Q: The target is antibiotic biosynthesis monooxygenase from a Polyangiaceae bacterium.

Target sequence: MIEIQVVAKFAIKDGNLDEFKRVANEAMAIVREKEAGTLAYDWYFDDENTTCVVIQRYSSPAALLHHIRHVSGHLAELSKLASRSIEVYGIIPPELAEIIAPFGAKIFVPQLWLERQAV

Starting nanobody binder, numbered sequentially along the chain: DVQLVESGGGSVQAGGSLRLSCAASGRSISTFFVAWFRQAPGKEREFVVAIIPKYDLPSYADSVKGRFTISVDNAKDTVYLQMNSLKPEDTAVYYCAAFDLDSTSVSGYEYWGLGTQVTVSS

Predicted complex (target, then binder):
């Protein structure tokens, strides 16, 4: 299993909430329609709607790459509307690492993990 | 067929400036994620800066923030890299690379220029 997890955090700039939500909904629609390999794409807002956290899980490095191709424009729009930080968890091939570098992604390599037997 | 041609490299004293160009042919530059990479002798290639030309949205490596500026001329299918306050550690071959947003490839950047040498002397 070579799943990739991604955590993106956005500090939404004043006045940008409605546009931020519009872009988020467009990205979600693409994921729902086109991305069988995106296993989680969960958007959380704090009570003030000033911080958004997106919890993501991809079945493989290829699934993450497909996601980037689909939503690179949406990611660009979001970065105009909010400051962001991105953390990527998993074993990332060098080719994918070069693609995610422009997003300022910090990569964390797995060391210890819990596995449970399937029922 | 897509080609990327870098130009503008050369020699400069520390503190000086250079402007690199990356001209695309074959397809509109707006269909790509465009990045500059650099490689010094005996070192691994490293990311410098990227831009999505369609959205004019840059991202910089920490080592060049505040000194380098990327810009796009979409009408000329050209990306520019203005390099100011150059340091000897900026000495490298600079490569322009394009990642095709419309591709289904699982590879990294599909198109690379041949590189342009930048030499910064103290």
């Amino acid at each position: 299993m070579i799943e990739i997890q991604v955590v993106a955090k956005f500090a939404i700039k004043d006045g940008n909430l409605d546009e931020f939500k519009r872009v988020a909904n467009e990205a979600m629609a693409i994921v729902r329609e086109k991305e069988a390999g995106t296993l989680a794409y969960d958007w959380y807002f704090d009570d003030e709607n000033t911080t958004c956290v997106v919890i993501q899980r991809y079945s493989s490095p290829a699934a993450l790459l497909h996601h980037i191709r689909h939503v690179s424009g949406h990611l660009a729009e979001l970065s105009k509307l909010a400051s962001r930080s991105i953390e990527v968890y998993g074993i990332i091939p060098p080719e994918l690492a070069e693609i995610i570098a422009p997003f300022g992604a910090k990569i964390f390599v797995p060391q210890l993990w819990l596995e449970r037997q399937a029922v | 067929d897509v080609q990327l041609v870098e130009s503008g490299g050369g020699s400069v004293q520390a503190g000086g400036s250079l402007r690199l160009s990356c001209a695309a042919s074959g397809r509109s530059i707006s269909t790509f994620f465009v990045a500059w990479f650099r490689q010094a002798p005996g070192k691994e290639r490293e990311f410098v800066v990227a831009i999505i030309p369609k959205y004019d949205l840059p991202s910089y490596a920490d080592s060049v923030k505040g000194r380098f500026t990327i810009s796009v001329d979409n009408a000329k299918d050209t990306v520019y890299l203005q390099m100011n306050s150059l340091k000897p550690e900026d000495t490298a071959v600079y490569y322009c690379a394009a990642f095709d947003l419309d591709s289904t490839s699982v590879s990294g950047y599909e198109y690379w220029g041949l590189g342009t040498q930048v030499t910064v002397s103290s």

A: Every structure and outcome here comes from a computed prediction of the interface, with nothing measured in a lab.

Q: How does L57D+T104D alter the interaction with the target?

A: The predicted interaction is greatly enhanced, and both mutations carry forward. In the binder's CDR2, Leu57 lies against target Ala76 and Lys80. Asp57 keeps the Ala76 contact and hydrogen bonds to target Ser79, so a polar group may suit this spot. Position 104 in CDR3 only grazes target His66 either way. Neither mutation can take the credit alone.

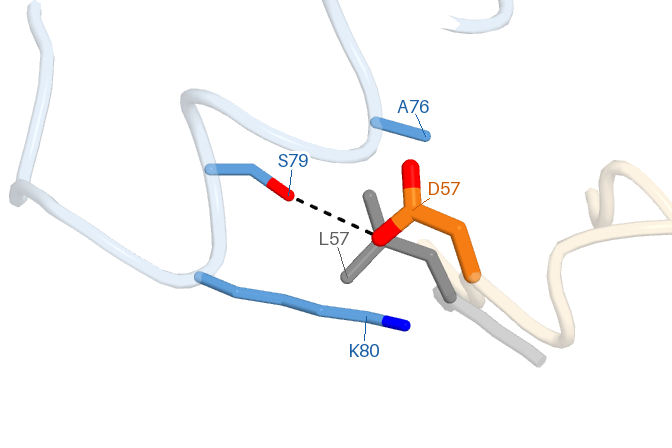
L57D beside target Ala76, Ser79 and Lys80, with the old side chain gray, the new one orange and target residues blue. In every panel, a dashed line is a polar contact in that particular model; only those that persist from model to model count as bonds in the text.

Q: If we introduce F33Y, should we expect an improvement?

A: No, expect a steep decline. Both rings at this CDR1 position rest on target Pro102 and Phe103, so the contacts don't explain it. Possibly the added hydroxyl is costly to bury in a nonpolar patch.

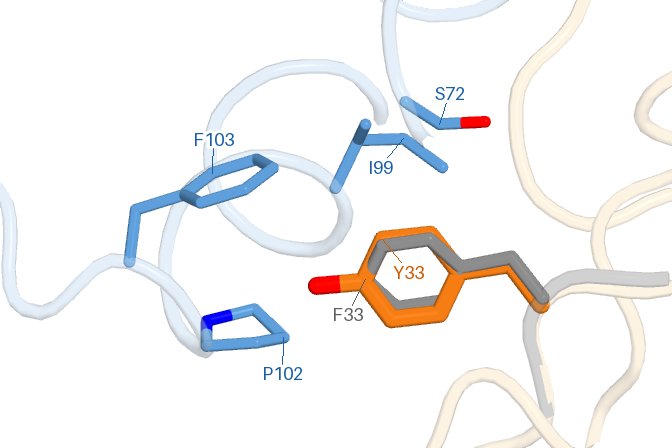
F33Y with target Ser72, Ile99, Pro102 and Phe103.

Q: Does S103Q+D104S undermine the best design so far?

A: Yes, severely, in the prediction. Binder Ser103 and Asp104 make only glancing contact with target Arg69 and His66, respectively. The variant cannot be placed reliably on the target, so its contacts offer no explanation.

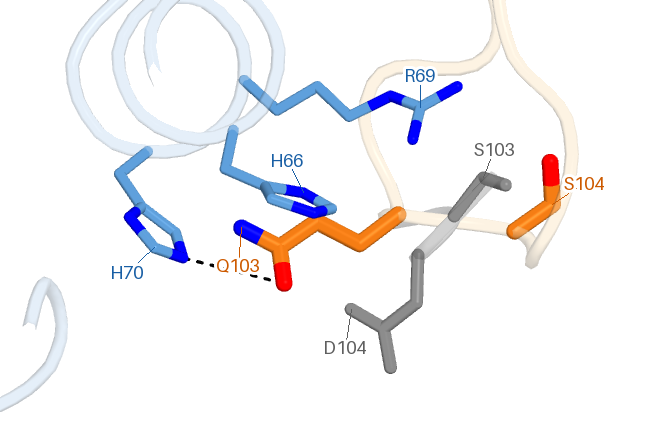
S103Q+D104S near target His66, Arg69 and His70.

Q: What is the expected effect of F33D+L101K on binding?

A: It is expected to diminish binding. Binder Asp33 hydrogen bonds to target Ser72 but gives up the ring's contacts with Pro102 and Phe103. In CDR3, Lys101 brushes target Arg69 and Ser72 as leucine does, and binder Tyr109 loses its hydrogen bond to the target's Glu98 backbone. Lost nonpolar contact or a positive charge near Arg69 could be responsible.

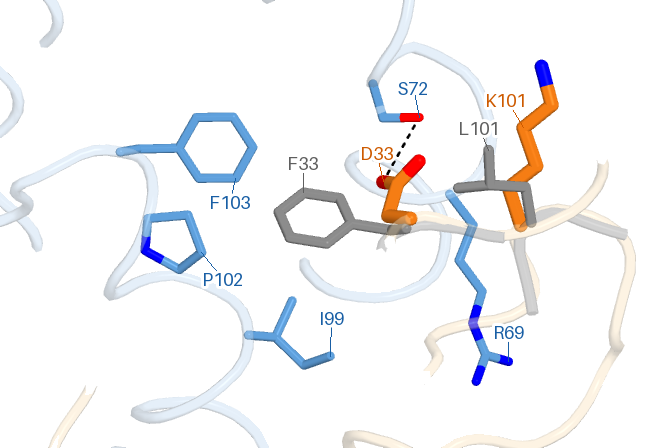
F33D+L101K with target Arg69, Ser72, Pro102 and Phe103.

Q: Should the I52L+V106T variant bind worse than the best design so far?

A: No, it is predicted to bind better, and both mutations are kept. Leu52 in CDR2 meets target Ser72 as isoleucine does, and Thr106 in CDR3 meets target Ala62 as valine does. Binder Phe33 loses touch with target Phe103, and Asp57 loses its bond to target Ser79. The contacts don't account for the gain, though these similarly sized replacements may fit more comfortably.

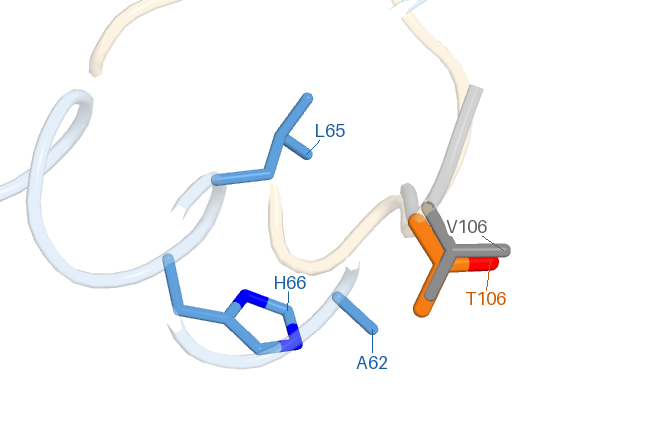
V106T beside target Ala62, Leu65 and His66.

Q: Rate L52A+D57E: helps, hurts or neutral?

A: It hurts the predicted binding badly. Binder Ala52 has no steady contact with the target, whereas leucine reaches Ser72. Binder Glu57 stays against target Ala76 and gains a hydrogen bond to Ser79. Shortening position 52 is a plausible cause, but the longer acid could contribute.

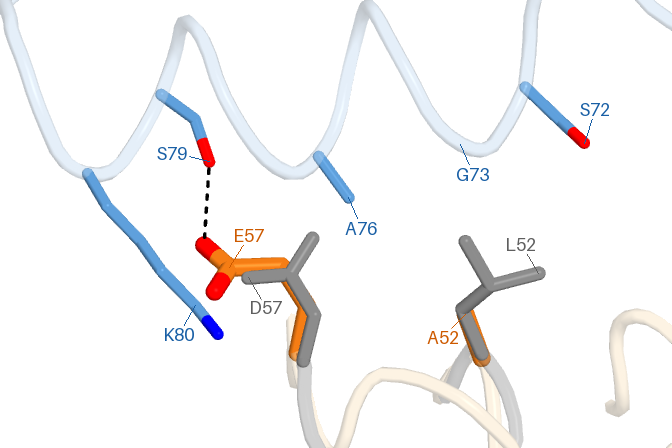
L52A+D57E with target Ser72, Ala76, Ser79 and Lys80.

Q: How does S105T+Y109W change the interaction?

A: The modelled interaction is greatly diminished. In CDR3, Thr105 keeps serine's backbone hydrogen bond to target Arg69 and adds a side-chain bond to it. Trp109, like tyrosine, lies against target Glu98 and Ile99 and bonds to the Glu98 backbone. Binder Phe33 also regains target Phe103. These contacts don't explain the drop, though the extra bulk might strain the loop.

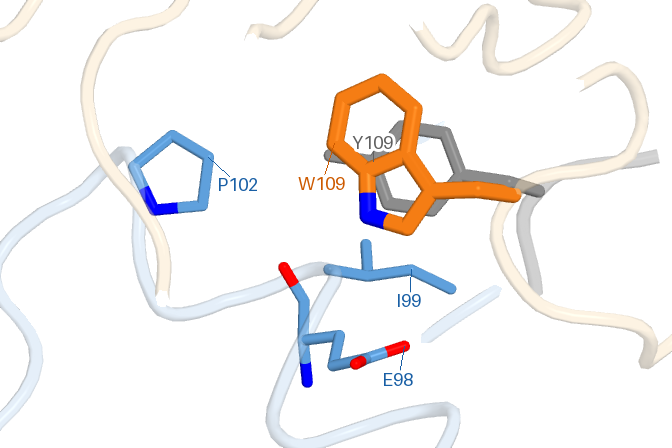
Y109W with target Glu98, Ile99 and Pro102.

Q: Should we expect S103E+Y109W to improve the binder?

A: No, expect a large decline. Binder Glu103 makes fuller contact with target Arg69 than serine does, and Trp109 again preserves tyrosine's contacts. Binder Phe33 gains target Phe103, and binder Phe99 gains target Ile68. Tryptophan is common to this step and the previous one, which suggests it is too large here, although it never appears alone.

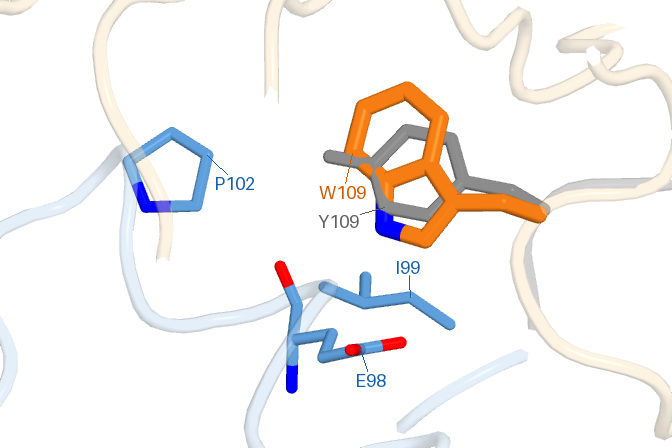
Y109W, from the S103E+Y109W variant, with target Glu98, Ile99 and Pro102.

Q: Does L52F+T106P undermine what the best design so far does well?

A: Yes, the prediction is worse. Binder Phe52 still meets target Ser72, and Asp57 recovers its bond to target Ser79. Binder Pro106, however, loses threonine's contact with target Ala62 and only skims Leu65. Proline's rigid backbone may distort CDR3, or the ring at 52 may fit less well.

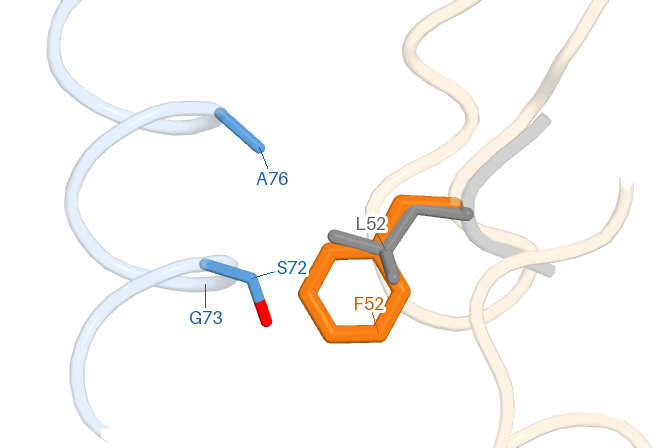
L52F with target Ser72, Gly73 and Ala76.

Q: In short, what should Y109F do to binding?

A: It is expected to enhance binding, and it carries forward. Binder Phe109 stays against target Glu98 and Ile99 but lacks the hydroxyl that bonds to the Glu98 backbone. Binder Asp57 regains its bond to target Ser79. This single mutation suggests that the ring's fit matters more than the hydroxyl's bond, which may not repay the cost of shedding water.

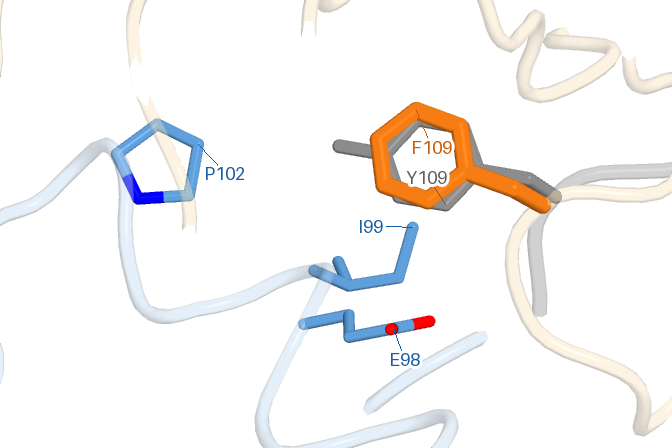
Y109F with target Glu98, Ile99 and Pro102.

Q: Should L101M+S103R bind worse than the best design so far?

A: Yes, it is predicted to bind worse. Binder Met101 adds a faint contact with target Ile68 to leucine's with Arg69 and Ser72. Binder Arg103, where serine only grazes Arg69, bonds to it through the backbone. The loop's contacts shift: Ser105 and Ser107 lose their backbone bonds to Arg69, Thr106 leaves target Ala62 to bond with Arg69, and Asp104 settles against target His66. This rearrangement, or the added positive charge near Arg69, may be unfavorable.

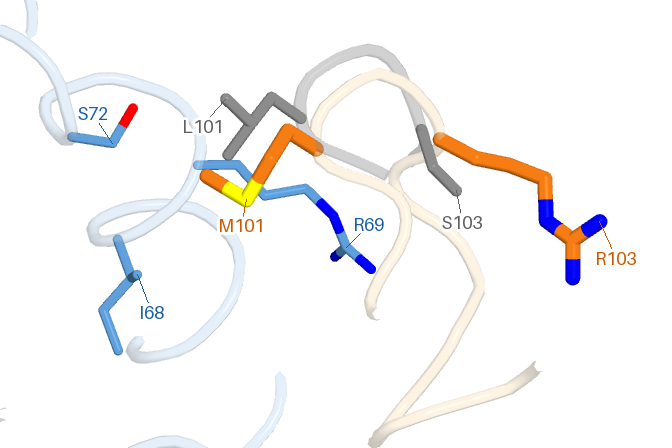
L101M+S103R with target Ile68, Arg69 and Ser72.

Q: Does Y55M+L101H help, hurt or make no difference?

A: It hurts greatly in the prediction. In CDR2, Tyr55 covers target Gly73 and Ala76, while methionine keeps only Ala76. Binder Leu52 loses target Ser72, and Asp57 loses Ala76 and Ser79. Binder His101 adds just a light touch on target His70. New contacts, from binder Lys54's backbone to target Lys80 and from binder Phe99 to target Ile68, apparently don't compensate. The flat tyrosine ring may seat CDR2 against this helix.

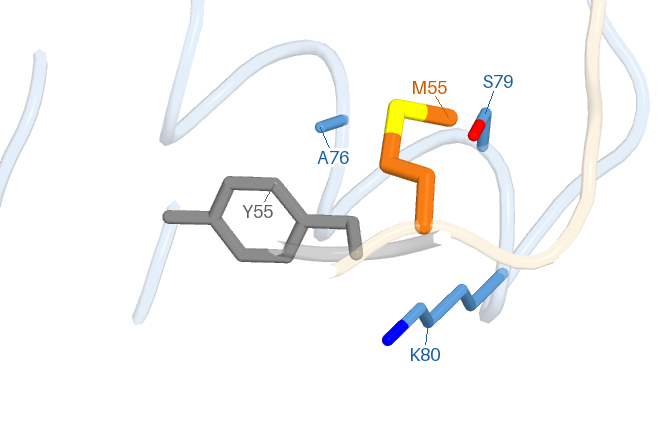
Y55M with target Ala76, Ser79 and Lys80, the old binder laid onto the new pose.

Q: How does L101Y+F109M affect the interaction?

A: The predicted interaction is sharply diminished. Binder Leu101 sits at the edge of target Arg69 and Ser72, and Phe109 covers target Glu98 and Ile99. The variant's position is too uncertain to assign new contacts. Crowding at 101 and losing the ring at 109 are both possible causes.

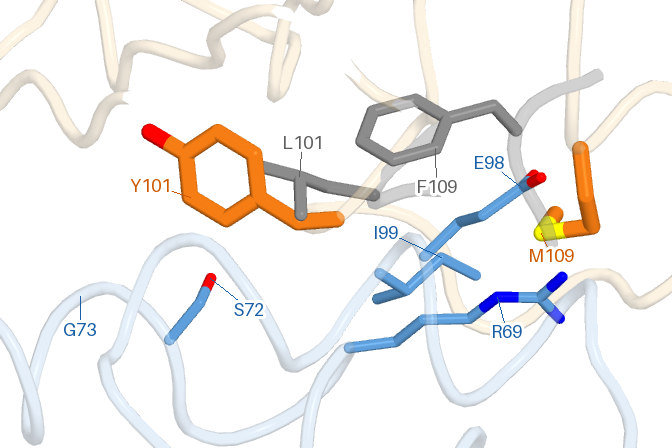
L101Y+F109M with target Arg69, Ser72, Glu98 and Ile99.

Q: With F99Q+S107Y, should we expect a better binder?

A: No, expect a much poorer one. In CDR3, Phe99 nestles among target Leu65, Arg69 and Ile99, and Ser107's backbone bonds to Arg69. No trustworthy arrangement emerges for the variant. Glutamine may be too polar for that site, or tyrosine too bulky for the loop.

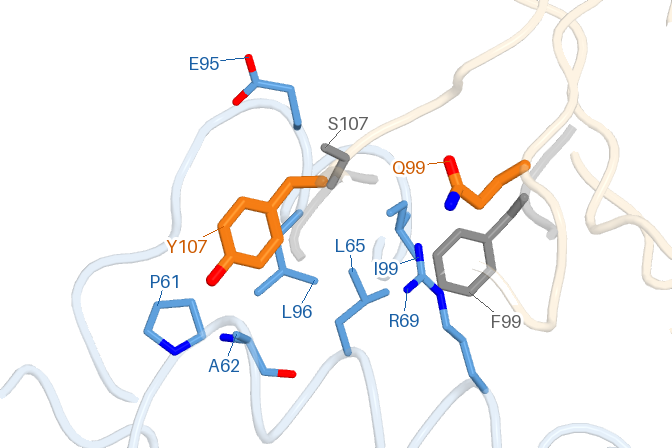
F99Q+S107Y with target Ala62, Leu65, Arg69 and Ile99.

Q: Does F33E+F109P undermine the best design so far?

A: Yes, the prediction is far worse. The binder gives up the Phe33 ring on target Pro102 and the Phe109 ring on target Glu98 and Ile99, and the new complex is too uncertain to interpret. Neither a charged side chain nor proline is likely to replace that broad nonpolar contact.

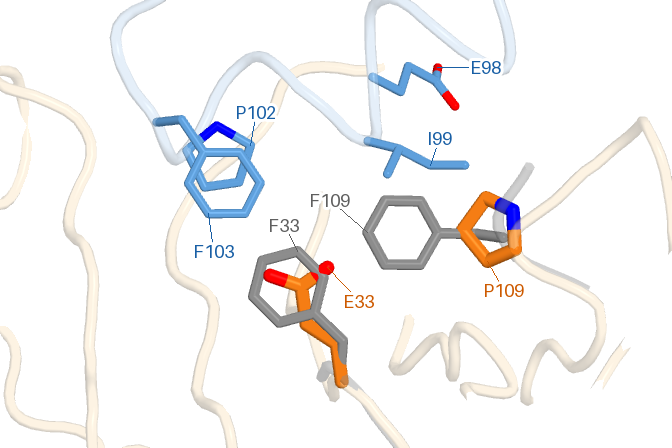
F33E+F109P with target Glu98, Ile99, Pro102 and Phe103.

Q: Which design is best overall?

A: The one carrying I52L+L57D+T104D+V106T+Y109F. It is predicted to bind far better than the start, with a confidently modelled interface.

Final sequence: DVQLVESGGGSVQAGGSLRLSCAASGRSISTFFVAWFRQAPGKEREFVVAILPKYDDPSYADSVKGRFTISVDNAKDTVYLQMNSLKPEDTAVYYCAAFDLDSDSTSGFEYWGLGTQVTVSS

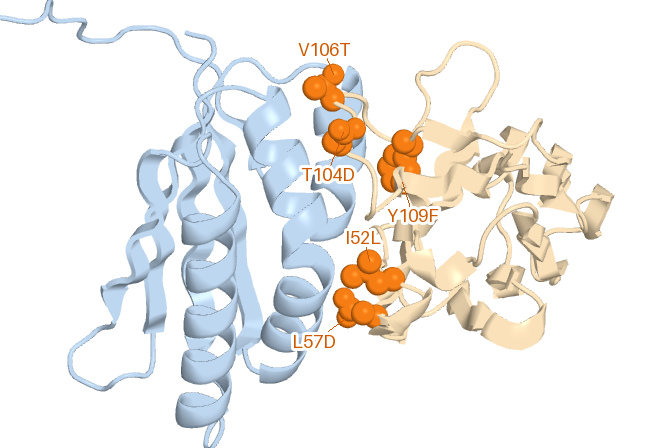
The final complex, with the target pale blue, the binder pale orange and side chains that differ from the start as orange spheres.

Q: What does this target want from a binder?

A: The predictions favor phenylalanine at binder position 33, against target Pro102, and at 109, against target Glu98 and Ile99. Tyrosine does worse at both. Binder Phe99 supplies another ring, among target Leu65, Arg69 and Ile99.

Target Arg69 is held by the backbones of binder Asp100, Ser105 and Ser107 and a salt bridge from Glu110. The binder's framework also contributes, though no step tests it: Arg45 pairs with target Glu98, Phe37 and Trp112 flank that residue, and Phe47 covers target Ala101 and Pro102.

In CDR2, the favored design has a medium-sized leucine at 52 against target Ser72, a tyrosine ring at 55 over Gly73 and Ala76, and a short acid at 57 beside Ser79. Binder Asp104 and Thr106 lie near target His66 and Ala62. Much of this evidence comes from paired mutations, so individual preferences are tentative.

The predictions argue against removing the contacting rings, using tryptophan at 109, or adding bulk, positive charge or proline to the CDR3 stretch around target Arg69. Extra contacts or hydrogen bonds alone do not reliably improve predicted binding.